# A nanobody against a halobacterial 3-oxoacyl-ACP reductase

The target is a 3-oxoacyl-ACP reductase from Halobacteria: MAESRNHVTVDGKRAVVIGGTSGIGRAIAVGFAADGADVVASSRTESAVAETAEELQSAGAETVVQPCDVTDRESLVALRDQVVEELGGVDVLVTSQSAIARDPIASVSENDWATVLDVQLSGVHRACQVFAPAMDDGSVVTVSSMGATLAMPETGAYSAAKGGTDAYTRVAAKELGPEVRVNAIRPGFILTPQTAEAYGEGTDRRREVERKTEPGRMGQPEELVGAAIYLASDAASYTTGEVLTVDGGFSNTAFEA

The starting binder is a nanobody of 125 residues: EVQLVESGGGVVQPGRSLRLSCAASGFHFEFRDMHWVRQAPGKGLEWIGNIAFKSRTDYNPSLKSLVTISRDDSTNTLYLQMNSLRAEDTAIYYCARADTRRRGGVIVIYYFKSWGKGTLVTVSS

Co-folded model of the target and the binder:
Amino acid sequence: MAESRNHVTVDGKRAVVIGGTSGIGRAIAVGFAADGADVVASSRTESAVAETAEELQSAGAETVVQPCDVTDRESLVALRDQVVEELGGVDVLVTSQSAIARDPIASVSENDWATVLDVQLSGVHRACQVFAPAMDDGSVVTVSSMGATLAMPETGAYSAAKGGTDAYTRVAAKELGPEVRVNAIRPGFILTPQTAEAYGEGTDRRREVERKTEPGRMGQPEELVGAAIYLASDAASYTTGEVLTVDGGFSNTAFEA
Amino acid sequence: EVQLVESGGGVVQPGRSLRLSCAASGFHFEFRDMHWVRQAPGKGLEWIGNIAFKSRTDYNPSLKSLVTISRDDSTNTLYLQMNSLRAEDTAIYYCARADTRRRGGVIVIYYFKSWGKGTLVTVSS
Repeated sequence: MAESRNHVTVDGKRAVVIGGTSGIGRAIAVGFAADGADVVASSRTESAVAETAEELQSAGAETVVQPCDVTDRESLVALRDQVVEELGGVDVLVTSQSAIARDPIASVSENDWATVLDVQLSGVHRACQVFAPAMDDGSVVTVSSMGATLAMPETGAYSAAKGGTDAYTRVAAKELGPEVRVNAIRPGFILTPQTAEAYGEGTDRRREVERKTEPGRMGQPEELVGAAIYLASDAASYTTGEVLTVDGGFSNTAFEA
Repeated sequence: EVQLVESGGGVVQPGRSLRLSCAASGFHFEFRDMHWVRQAPGKGLEWIGNIAFKSRTDYNPSLKSLVTISRDDSTNTLYLQMNSLRAEDTAIYYCARADTRRRGGVIVIYYFKSWGKGTLVTVSS
């Protein structure tokens, strides 16, 4: 054979990135397009979807402008159908949508609790259920969090949802395989609009990240792209049900160096 | 298990019409591009056309006026209607599933993933 089928690439694949218009999701969407994929990046905000689509097109990707809301199954069905019509199928699904409510467990409202779970956990399930039938030899990449395994105050709903997402990833890998592999990326502390205030320069949280990571800094969203490409690629053919941690060593540090 | 089973072949007189069927199972038929391909005796494979999600079709330009591809997603069945048959249409007809892409309205077939065993059509007096 003149070509290796085990290259770490998404070249020629058709990817959908939910939550793909900001932060980690946008970096993954742009990184996939730069690597040769056709990419649809979606979110609730049509103008953000359109702006991101222009960026993806300038990188050479075919794409569509179609917003979605993971709390609305019919919007996910519409997105899937549009992508299948315009690109011919789906090879990779990334679920990078996010919702967070920072409140102590003692005072978080029922509504905020439910909203976080609906976006962060149920939304992952809806996306998998809606998209898996349209995927053939496909890969799903979910986005976990340090909050799935570490105690982060005031994030009870978020942490419960991310821990649930890790468990769901294992079950989905079992049930959707071998046709569809399902894995998670667990990011460390990444500079995004969502983290900018809580982890800004001079904050106690920023200093803790600097102390407990080998690079001595927050990660950049682009530093998750390689993991996403690997998990999406044919090189990951024996990887399913796995959580890949990309955190600069944070979760493995007992003591400061 | 992916299975594709063609039927409807046989001996037919020139000028007549024939409808072939392909029963599909083991995958989510509705979302997949399905293809008809034929092989005349002693010749290579000739692509007839495809049908995609929501019944979007593309045809070999040389056969476009002679064939119609359709699908019934409720029964997972692919059809090929052939009209005004000629002796040169004698071939084994296969249904196939392929990795098919669309870029700028152009269909690109990377490779065929699954094939049926074929059904023989003989056009003779």

The site is largely acidic. One target helix presents Asp81, Val84, Glu85 and Leu87, and another ends at Pro133 and Ala134, ahead of a loop bearing Asp136 and Asp137. The binder's CDR3 also reaches a patch comprising Gly12, Arg14, Asp38, Glu62 and Asp91. Numbering is sequential along each chain and follows no antibody scheme.

All structures and binding changes here are computed, not measured in the laboratory. Each round starts from the running best.

1. The first edit is Asp99 to Arg, in CDR3, where the aspartate only grazes target Arg14. With it in place, predicted binding is stronger than for the starting design, and the edit is kept. Arg99 forms a salt bridge with target Asp91 and a hydrogen bond to the Gly12 backbone, while binder Arg101 switches its salt bridge from Asp91 to Asp38. These pairings probably outweigh the closeness of Arg99 to the target's positive Arg14.

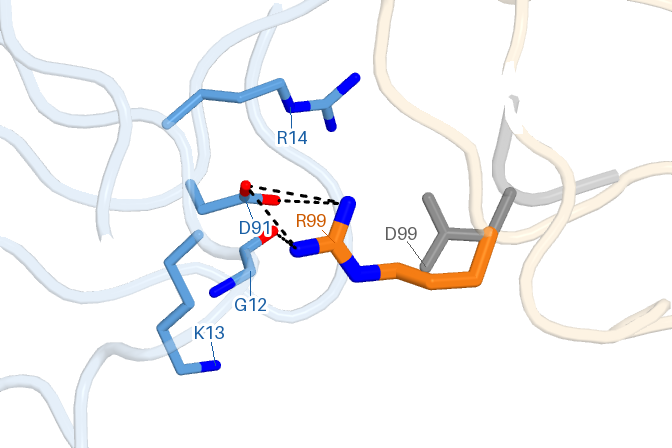
Asp99 to Arg, with the old side chain in gray, the new one in orange, and target Gly12, Lys13, Arg14 and Asp91 in blue. Dashes in these pictures mark polar contacts in a single prediction; the description keeps to bonds found in a majority of the models.

2. Lys113 to Arg alters a CDR3 residue that pairs with target Asp136 and Asp137. If you make this edit, predicted binding stays about level, so Lys113 remains. The arginine bridges to Asp137 and rests against Asp136, suggesting that either cation suits this acidic loop.

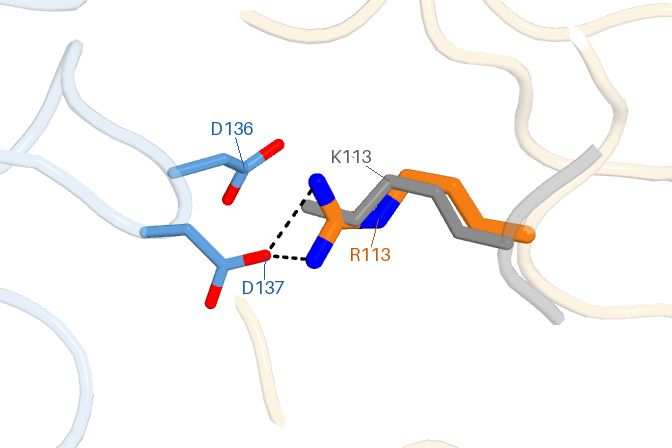
Lys113 to Arg, beside target Asp136 and Asp137.

3. This round combines Arg99 to His, Val106 to Glu and Val108 to Glu, all in CDR3. Arg99 holds target Gly12 and Asp91, while neither valine makes a lasting contact. Per the model, the set probably leaves affinity much the same, and it is not adopted. His99 only brushes the target, the glutamates find no partner, and binder Tyr110 settles against target Gly12. The contacts do not explain why losing the arginine is tolerated.

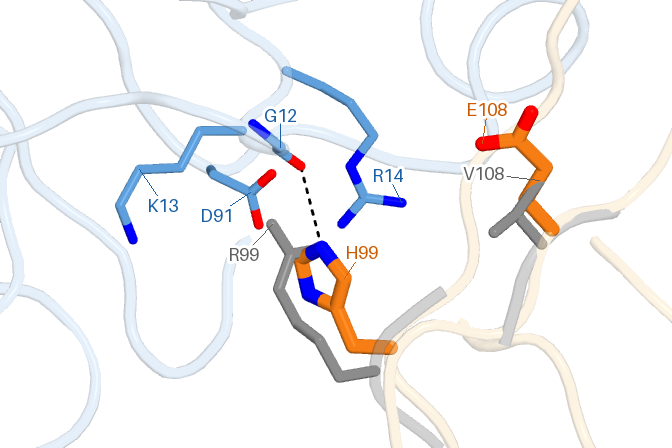
Arg99 to His and Val108 to Glu, with target Gly12, Lys13, Arg14 and Asp91.

4. Each CDR takes an edit: Asp33 to Ser, Lys54 to Arg and Arg102 to Tyr. Asp33 skims target Gly88, Lys54 pairs with Glu85, and Arg102 lies against Glu86 and Leu87, sharing a backbone hydrogen bond with the latter. The binder bearing these edits is predicted to engage the target more tightly than the running best does, and all three carry forward. Arg54 bridges both Asp81 and Glu85, Tyr102 keeps the backbone bond and covers Leu87 and Gly88, and Ser33 has no stable contact. The added salt bridge, the ring's packing and the removal of an acid could each contribute.

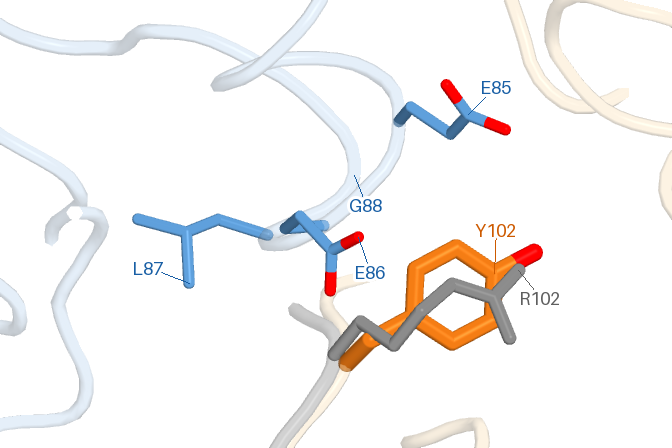
Arg102 to Tyr, beside target Glu85, Glu86, Leu87 and Gly88.

5. Phe31 to Trp enlarges a CDR1 ring that sits against target Arg80, Pro133 and Ala134. For this variant, the computed strength of binding shrinks, and Phe31 stays. Tryptophan touches the same residues, while binder Lys113 loses its packing against target Asp136. The larger ring may fit less well, though the contacts give no clear cause.

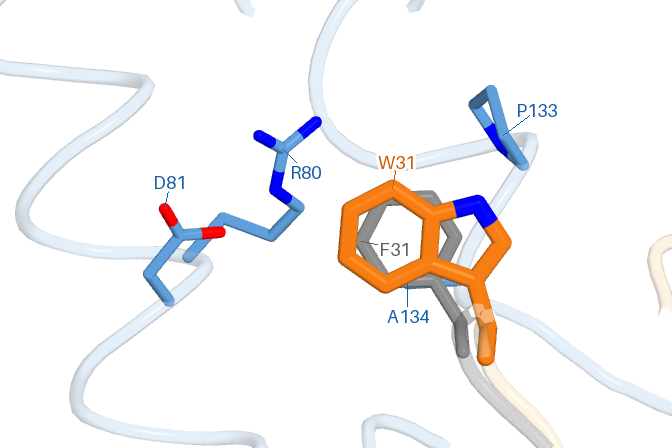
Phe31 to Trp, among target Arg80, Asp81, Pro133 and Ala134.

6. Arg99 to Pro is paired with Arg101 to Lys. Both arginines hydrogen-bond to the target's Gly12 backbone, with Arg99 bridging to Asp91 and Arg101 to Asp38. With these edits in place, modelled binding is weaker than for the running best, and both are dropped. Pro99 makes no lasting contact, and Lys101 keeps the hydrogen bond but not the salt bridge. The lost charge pairs are a likely cause, though proline may also strain the loop.

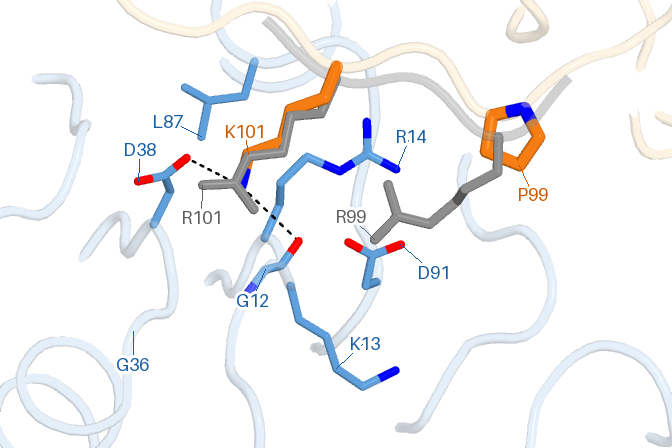
Arg99 to Pro and Arg101 to Lys, with target residues including Gly12, Arg14, Asp38 and Asp91.

7. Val106 to Arg changes a residue with no steady hold on the target. If you make this edit, predicted binding more or less stays put, and the valine is retained. Arg106 also finds no partner, which probably explains why its charge adds little.

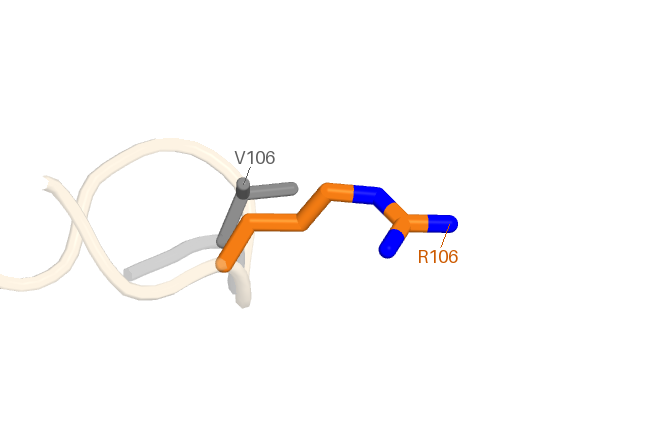
Val106 to Arg, with no target residue near enough to draw.

8. Arg99 to Ile accompanies Gly104 to Arg. Arg99 binds target Gly12 and Asp91, and the Gly104 backbone hydrogen-bonds to target Glu62. Per the model, the pair probably lowers affinity, so the running best stands. Ile99 leans on target Asp136, and Arg104 scarcely reaches Glu62. Both positions give up polar contacts, and either loss could be responsible.

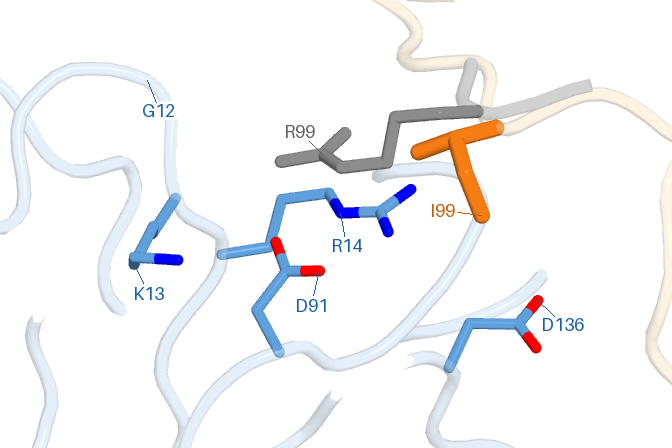
Arg99 to Ile, with target Gly12, Lys13, Arg14, Asp91 and Asp136.

9. Tyr102 to Ala trims the side chain lying over target Leu87 and Gly88. The binder bearing it is expected to engage the target less tightly than the running best does, and Tyr102 stays. Alanine preserves the backbone bond and packing with Leu87 but misses Gly88, and binder Arg101 loses its hydrogen bond to target Gly12. The ring seems to supply useful packing, which a new salt bridge from binder Arg56 to target Glu85 does not replace.

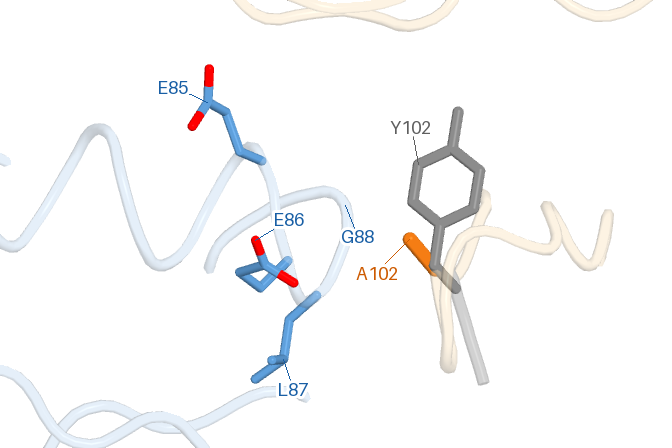
Tyr102 to Ala, beside target Glu85, Glu86, Leu87 and Gly88.

10. Tyr110 to Glu comes with Lys113 to Arg. Tyr110 lightly touches target Gly12, and Lys113 pairs with Asp136 and Asp137. For this variant, the predicted strength of binding grows, and it becomes the running best. Glu110 has no stable partner, Arg113 sits as in round 2, and binder Arg32 gains packing against target Ala134, as it also does in that round. The neutral result there hints at a role for Glu110, but the background differs, and the contacts do not explain the gain.

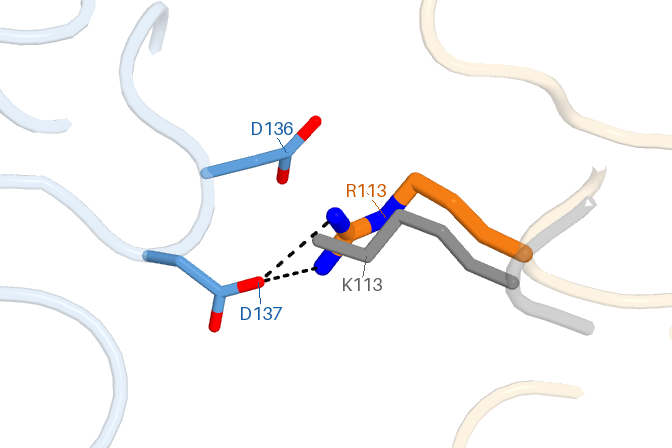
Lys113 to Arg, with target Asp136 and Asp137.

11. Val106 to Arg is tried on the new running best, where the valine still lacks a steady contact. With it in place, predicted binding is about the same, and the edit is left out. Binder Arg101 recovers a hydrogen bond to target Gly12 lost in round 10, but position 106 again appears to lie outside the interface.

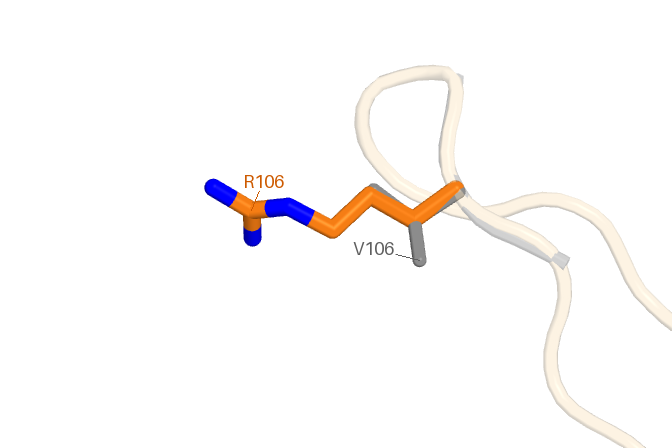
Val106 to Arg, with no target residue within drawing range.

12. Tyr102 to Lys puts a flexible cation in place of the ring on target Leu87 and Gly88. If you make this edit, computed binding goes down, and the tyrosine remains. Like alanine, lysine holds Leu87 but misses Gly88, and here binder Arg101 comes away from target Arg14. A broad ring apparently serves this spot better than length or charge.

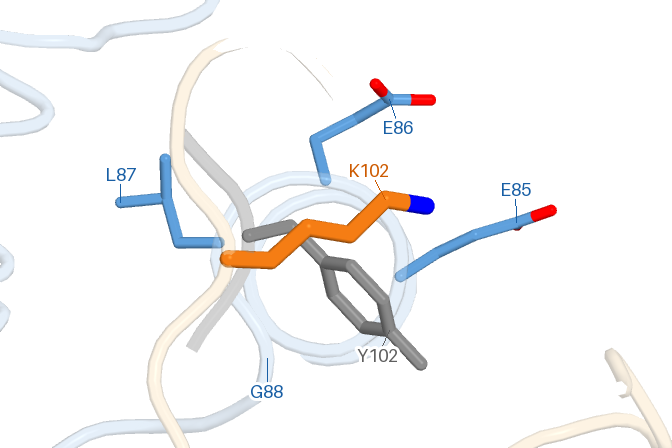
Tyr102 to Lys, beside target Glu85, Glu86, Leu87 and Gly88.

13. The edits are Arg32 to Asn, Arg97 to Asn and Arg103 to His. Arg32 and Arg97 pair with target Asp136, and Arg32 also hydrogen-bonds to the Pro133 and Met135 backbones. Arg103 pairs with target Asp38, bonds to the Gly60 backbone and rests on Glu62. Per the model, the set probably lowers affinity, and it is discarded. Asn32 hydrogen-bonds to Asp136 and His103 to Asp38, while Asn97 loses contact. These shorter side chains seem poor substitutes for salt-bridging arginines, although no single edit can be blamed.

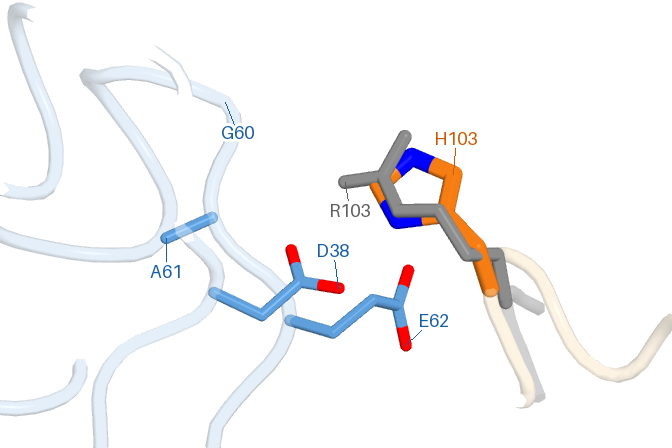
Arg103 to His, with target Asp38, Gly60, Ala61 and Glu62.

14. Arg99 to Ile is now made alone, at the residue bound to target Gly12 and Asp91. The binder bearing it is predicted to engage the target far less tightly than the running best does, and Arg99 stays. Ile99 meets only target Asp136, and binder Arg101 loses its packing against target Gly12 and Arg14. Since histidine is tolerated in round 3, albeit with other edits, the lost salt bridge may be only part of the cause: a branched, nonpolar residue may also unsettle the loop.

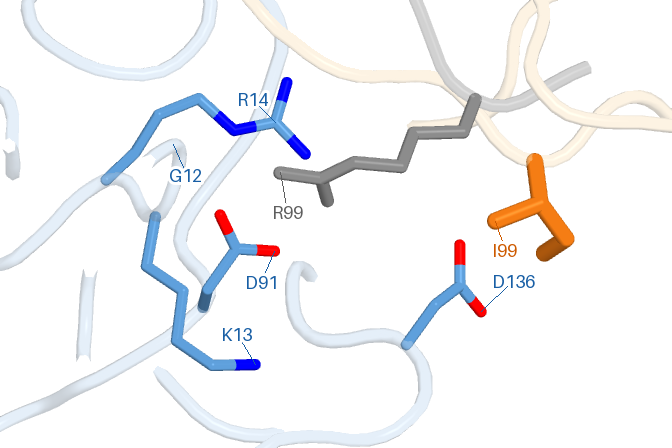
Arg99 to Ile, among target Gly12, Lys13, Arg14, Asp91 and Asp136.

The overall best comes from round 10 and carries Asp33 to Ser, Lys54 to Arg, Asp99 to Arg, Arg102 to Tyr, Tyr110 to Glu and Lys113 to Arg. Its interface is modelled with confidence, and its predicted binding is far stronger than that of the starting design.

Its sequence is: EVQLVESGGGVVQPGRSLRLSCAASGFHFEFRSMHWVRQAPGKGLEWIGNIAFRSRTDYNPSLKSLVTISRDDSTNTLYLQMNSLRAEDTAIYYCARARTRYRGGVIVIEYFRSWGKGTLVTVSS

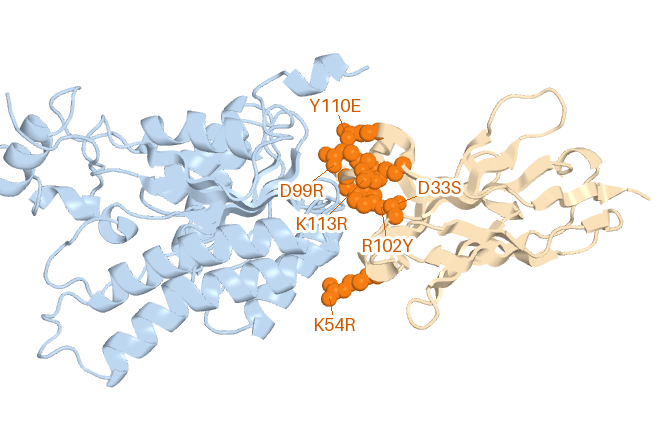
The final complex, with the target in pale blue, the binder in pale orange and the side chains that differ from the start as orange spheres.

The predictions favor a binder that places arginines directly against the target's acids: Arg99 at Asp91, Arg101 and Arg103 at Asp38, Arg54 at Asp81 and Glu85, Arg32 and Arg97 at Asp136, and Arg113 at Asp137. Of these, only Arg99 shows its benefit in single edits, and lysine does about as well at 113. Binder rings supply the packing, with Phe preferred to Trp at 31, Tyr preferred to Ala or Lys at 102, and the untested Phe53 lying on the helix around target Val84. The predictions disfavor isoleucine at 99 and the replacement of several interface arginines at once, and they give no reward for positive charge at 106, where it has no partner.